Engineer: The target is a four helix bundle protein from Bacteroidota.

Target sequence: MEKKNIIKEKSFAFAIDIVNLYKVLIEKKEFVLSRQVVRSGTSIGANIRESEHAQSKADFIHKLSISLKEANETEYWLDLLYETKYLSEIEFQNIKPKIIELLRLLTSIIKTSKNI

Starting minibinder sequence: MTEEQRLMGEQSIALAKAALRMLARKKAAASESGAAALRYRDAVAHHKRFVRWKTKEMRRLGVPIVPELEALRQEFYRRFVN

Predicted structure:
């Protein structure tokens, strides 16, 4: 299975995890950070999928760079949700490694595409 | 001022304090690797955008930016941006 297929699968599973987290946050009556994290967290996979239709190598790198920005934003929101105690230690540890893995995968693919 | 506006003001202060703690930890970790340094700088950039967005939202809803919140936001810029 190619690395491109792996990141598509992981980012889709992550999007599901983020949507489920959003539902939990709504039940906790958190409406500000939850809307931010669900938007950024689901955009990661959407931009990865758009990169498959890129018109050039530069366009591909650009689309993945947008996905990387969304992944960094998602980590920021998750860290803030944890610091404000809207996420328990268990909830945070279930999702934090997954966003770190996506960050590492995206960085690696972009670096390889730039021949670095 | 309504109860909802008062709670939003209090939550904004708590959120600003939490963000300073989080950014301080990321700043301390930034020297450990290039990846940690990039994640720190990205977190600062995102928080800067959030402060701008939150300020607009509070003004739209009639929630004042009290001196304590203003001081916390100035501390963010002083420690992490400037």
């Amino acid at each position: 299975m190619e690395k491109k297929n792996i990141i598509k699968e992981k980012s889709f599973a992550f999007a599901i995890d983020i949507v489920n987290l959003y539902k939990v946050l709504i039940e906790k009556k958190e409406f500000v950070l939850s809307r931010q994290v669900v938007r950024s967290g689901t955009s990661i996979g959407a931009n990865i999928r758009e990169s498959e239709h890129a018109q050039s190598k530069a366009d591909f790198i650009h689309k993945l760079s947008i996905s990387l920005k969304e992944a960094n934003e998602t980590e920021y929101w998750l860290d803030l949700l944890y610091e404000t105690k809207y996420l328990s230690e268990i909830e945070f540890q279930n999702i934090k490694p997954k966003i770190i893995e996506l960050l590492r995968l995206l960085t690696s693919i972009i670096k390889t595409s730039k021949n670095i | 001022m309504t109860e909802e506006q008062r709670l939003m003001g209090e939550q904004s202060i708590a959120l600003a304090k939490a963000a300073l703690r989080m950014l301080a930890r990321k700043k301390a970790a930034a020297s450990e690797s290039g990846a940690a340094a990039l994640r720190y700088r990205d977190a600062v950039a995102h928080h800067k955008r959030f402060v701008r967005w939150k300020t607009k939202e509070m003004r739209r809803l009639g929630v004042p930016i009290v001196p304590e919140l203003e001081a916390l936001r100035q501390e963010f810029y002083r420690r992490f941006v400037n």

Analyst: All structures and binding changes here are computed predictions, not measurements.

Engineer: With the starting design as the template, how does F50Y in the binder's second helix fare?

Analyst: It ranks worse. Both rings rest against target W77, but tyrosine adds a hydroxyl that finds no hydrogen-bond partner on the target. That polar group may be costly beside a hydrophobic surface.

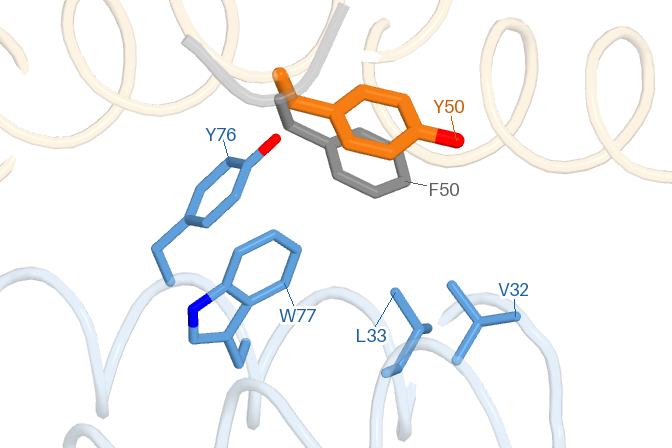
F50Y, with the old side chain gray, the new one orange, and target V32, L33, Y76 and W77 blue. The close-ups each come from a single predicted structure, whose polar contacts are dashed; the text goes by what most predictions agree on, which may be fewer bonds.

Engineer: What about F50W?

Analyst: This also ranks worse, so phenylalanine stays. Tryptophan keeps the contact with target W77, but its larger ring reaches nothing new and may be harder to accommodate.

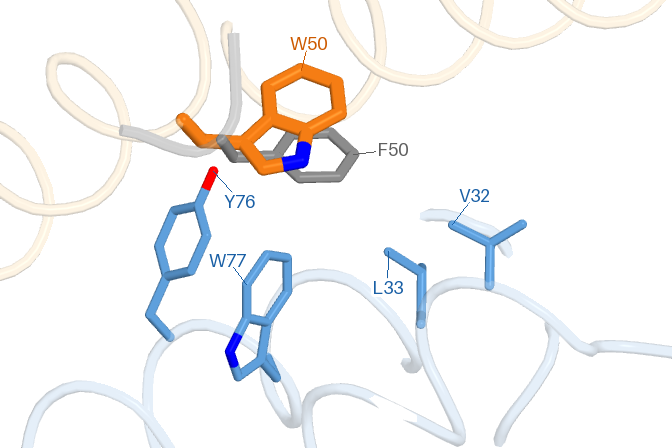
F50W beside target V32, L33, Y76 and W77.

Engineer: And H46A, a turn earlier on that helix?

Analyst: It ranks far better and becomes the template. Histidine lies against target N72, E73 and Y76 and hydrogen-bonds to the E73 backbone. Alanine gives up that bond and sits against E73 and W77, while the binder's first helix gains contacts with target K29 and F31. The small side chain probably lets the helices settle together more comfortably.

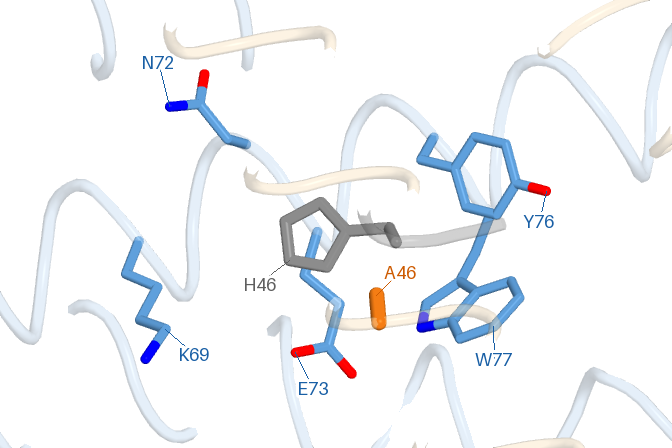
H46A among target N72, E73, Y76 and W77.

Engineer: What does L15F do in the first helix?

Analyst: The candidate ranks about the same, and leucine stays. Leucine touches target V32, L33 and L80. Phenylalanine loses L80 but adds E30, L81, T84 and Y86. The wider footprint brings no predicted benefit, and the contacts don't show why.

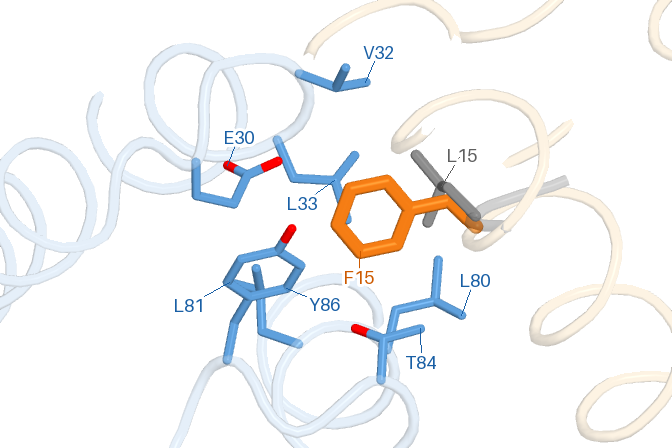
L15F near target V32, L33, L80, T84 and Y86.

Engineer: How about H47L in the second helix?

Analyst: It ranks roughly level with the template and isn't kept. Histidine touches and hydrogen-bonds to target Y76, whereas leucine leans on W77. The backbone of binder A19 picks up a hydrogen bond to Y76, which may offset the loss.

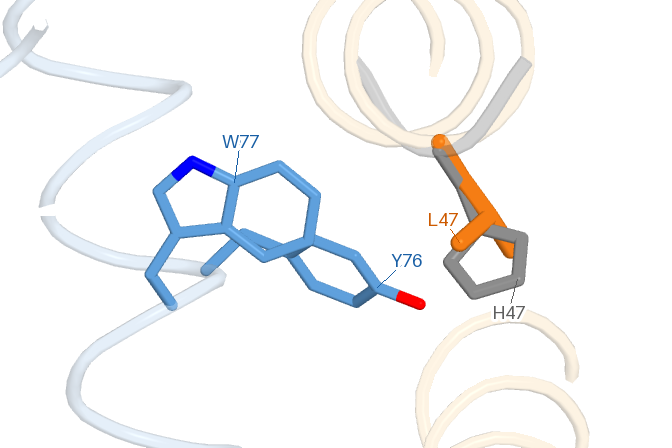
H47L beside target Y76 and W77.

Engineer: What happens with A19D in the first helix?

Analyst: That ranks worse. Alanine's nonpolar contact with target L80 gives way to a hydrogen bond with target Y76, and binder H47 loses its hold on that tyrosine. Putting a charge near leucine likely costs more than the new bond returns.

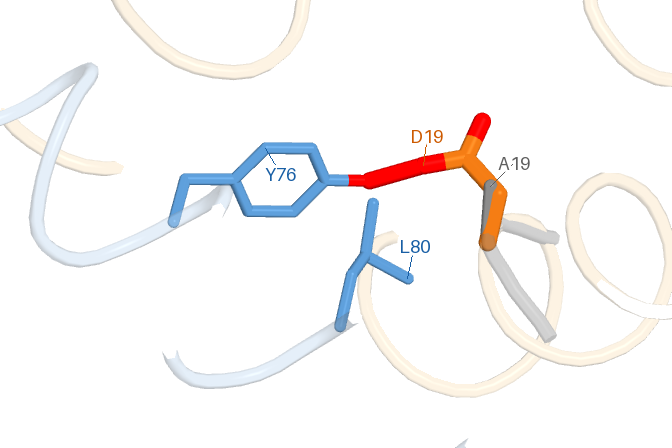
A19D next to target Y76 and L80.

Engineer: Back in the second helix, what about F50D?

Analyst: It ranks far worse. In this template, phenylalanine nestles among target V32, L33, Q36 and W77. Aspartate hydrogen-bonds to Q36 and still touches W77, but loses the valine and leucine. A short, charged side chain seems a poor cover for this largely hydrophobic patch.

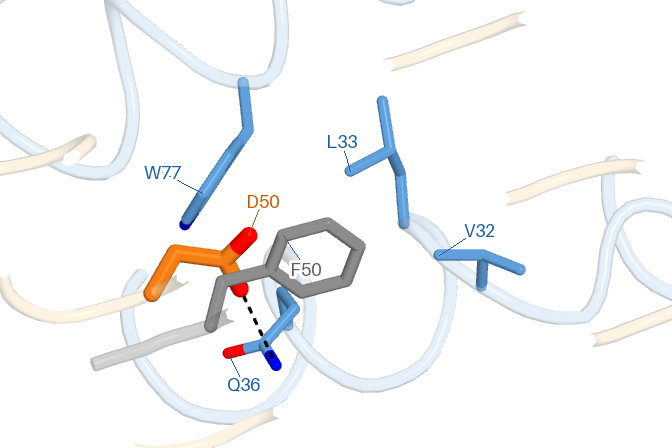
F50D among target V32, L33, Q36 and W77.

Engineer: How does R39N in the binder's second helix compare?

Analyst: It ranks better, so the template now carries H46A+R39N. Arginine forms a salt bridge with target E75 but also lies near the positive target K96. Asparagine hydrogen-bonds to target N72 and E75 and rests against N72. The gain plausibly comes from keeping polar contacts while shedding the repulsion.

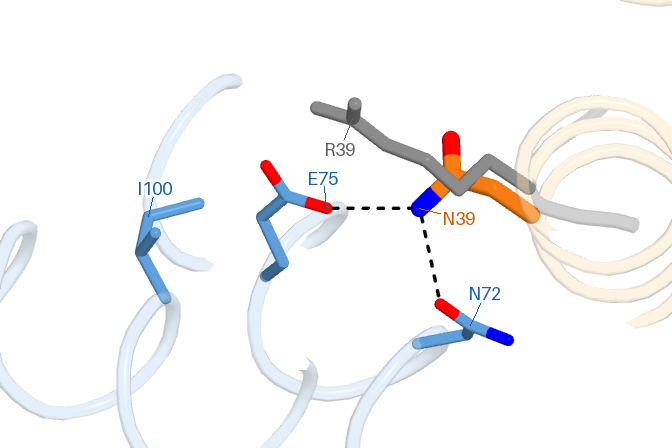
Binder R39N near target N72, E75 and I100.

Engineer: And D42N, a turn further along?

Analyst: The ranking is essentially unchanged, so aspartate remains. Both residues touch and hydrogen-bond to target N72, though asparagine loses the contact with target K69. The negative charge appears dispensable here.

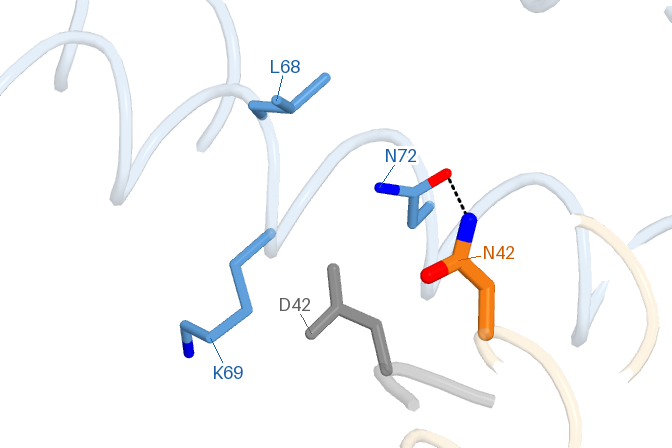
D42N beside target L68, K69 and N72.

Engineer: What does R49H do on the same helix?

Analyst: This candidate ranks worse. Arginine makes a salt bridge with target E73, which the shorter histidine only grazes. The mutation removes a like-charge pairing with target R39, but the lost bridge probably matters more.

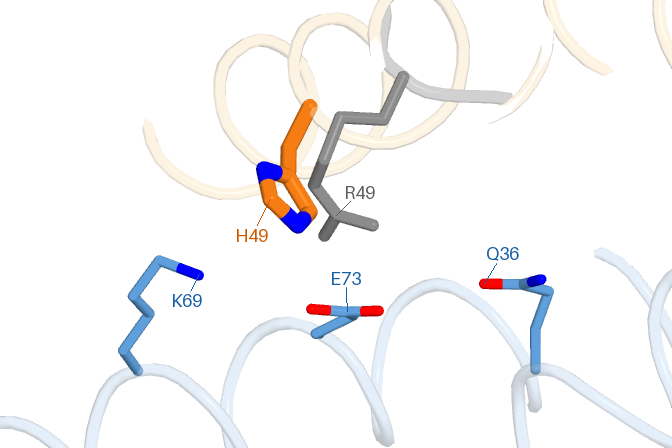
R49H near target Q36, K69 and E73.

Engineer: How about D42Y?

Analyst: It ranks worse than the template. Tyrosine still lies against target K69 and N72, but no longer hydrogen-bonds to N72. Since asparagine keeps both that bond and the ranking, the position seems to prefer a compact hydrogen-bonding group.

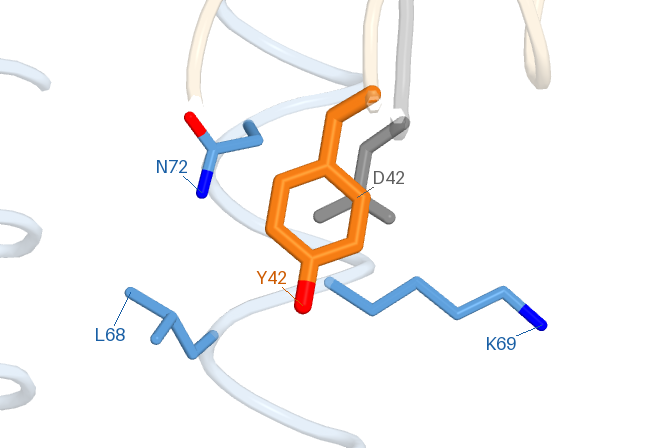
D42Y beside target L68, K69 and N72.

Engineer: What if F50W is made on the current template?

Analyst: Here it ranks about the same and isn't carried forward. Tryptophan retains target L33 and W77 but loses V32. The same mutation ranks worse in the starting design, so tolerance for the larger ring apparently depends on the rest of the binder.

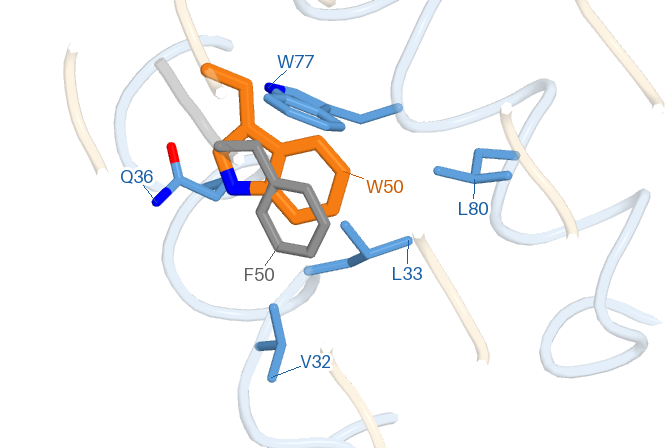
F50W among target V32, L33, Q36, W77 and L80.

Engineer: And A19T in the first helix?

Analyst: That mutation ranks worse. Alanine now only brushes target Y76 and L80, and threonine adds a hydrogen bond to Y76. As with aspartate, the bond doesn't pay off. Threonine is neutral, so added bulk or polarity may be the trouble.

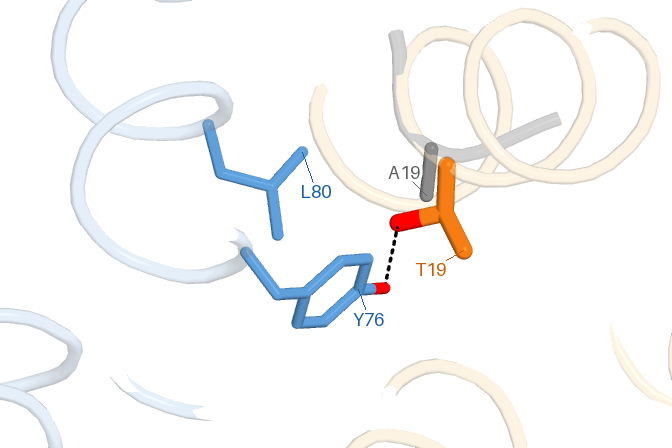
A19T next to target Y76 and L80.

Engineer: What comes of M22V, a turn along?

Analyst: It ranks better and joins the template. Valine touches the same target residues as methionine: Y76, D79, L80 and E83. Nearby, binder K26 gains a salt bridge with D79 and contact with Y76, and binder R21 settles against E83. A shorter, less flexible hydrophobic side chain may fill the site while letting its neighbors close in.

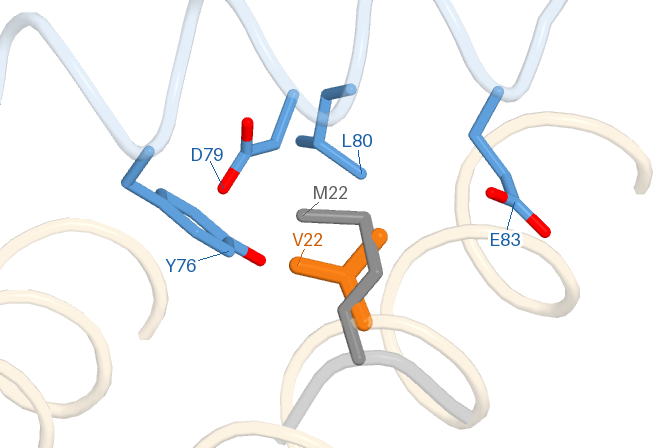
M22V among target Y76, D79, L80 and E83.

Engineer: How does A43N in the second helix fare?

Analyst: It ranks about even, so alanine stays. Asparagine preserves the contact with target Y76 and adds a hydrogen bond to the backbone of target N72. Binder K26 loses its contact with Y76, perhaps cancelling any gain.

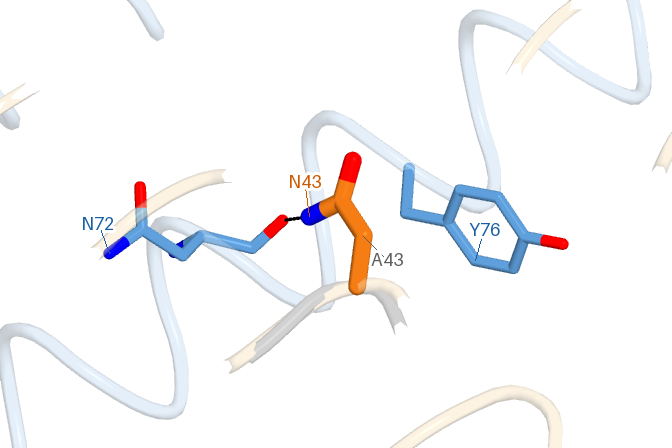
A43N beside target N72 and Y76.

Engineer: What about A19F?

Analyst: The candidate ranks worse. Phenylalanine makes fuller contact with target L80 than alanine does, so the contacts alone don't explain the drop. With charged, polar and aromatic replacements all ranking worse, the likeliest reading is that this position has little room.

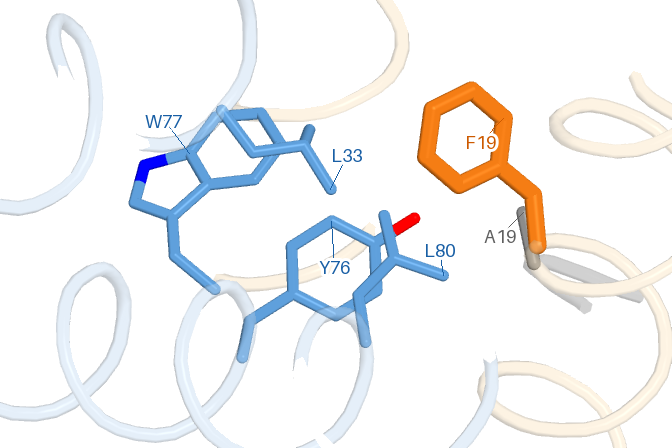
A19F near target L33, Y76, W77 and L80.

Engineer: Which design ranks best overall?

Analyst: The one carrying H46A+R39N+M22V. It ranks far better than the start, and its interface is predicted with confidence.

Its sequence: MTEEQRLMGEQSIALAKAALRVLARKKAAASESGAAALNYRDAVAAHKRFVRWKTKEMRRLGVPIVPELEALRQEFYRRFVN

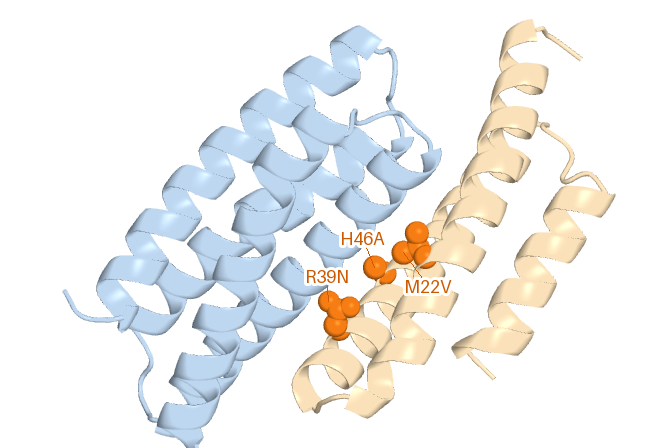
The whole complex, with the target pale blue, the binder pale orange, and the side chains of binder V22, N39 and A46 as orange spheres.

Engineer: So what does this target want from a binder?

Analyst: The predictions favor two helices covering the hydrophobic surface around target V32, L33, Y76, W77 and L80, with side chains sized to fit. On the binder, that means phenylalanine at 50, a compact valine at 22, and alanine at 46 and 19. Position 15 accepts leucine or phenylalanine, and 47 accepts histidine or leucine.

Around that core, they favor matched polar groups. Short hydrogen-bonding residues at binder 39 and 42 engage target N72, with 39 also reaching E75. Basic residues meet the target's acids: binder R21 and R25 pair with E83, K26 with E75 and D79, and R49 with E73. Of those, only R49 is tested by a mutation.

The predictions disfavor aspartate or tyrosine at binder 50, histidine at 46, larger residues at 19, and arginine at 39 near target K96. They also disfavor giving up the hydrogen bond at binder 42 or the salt bridge at 49. An added contact or hydrogen bond is not enough by itself, and every mutation that ranks better here makes a side chain smaller while keeping it in touch with the target.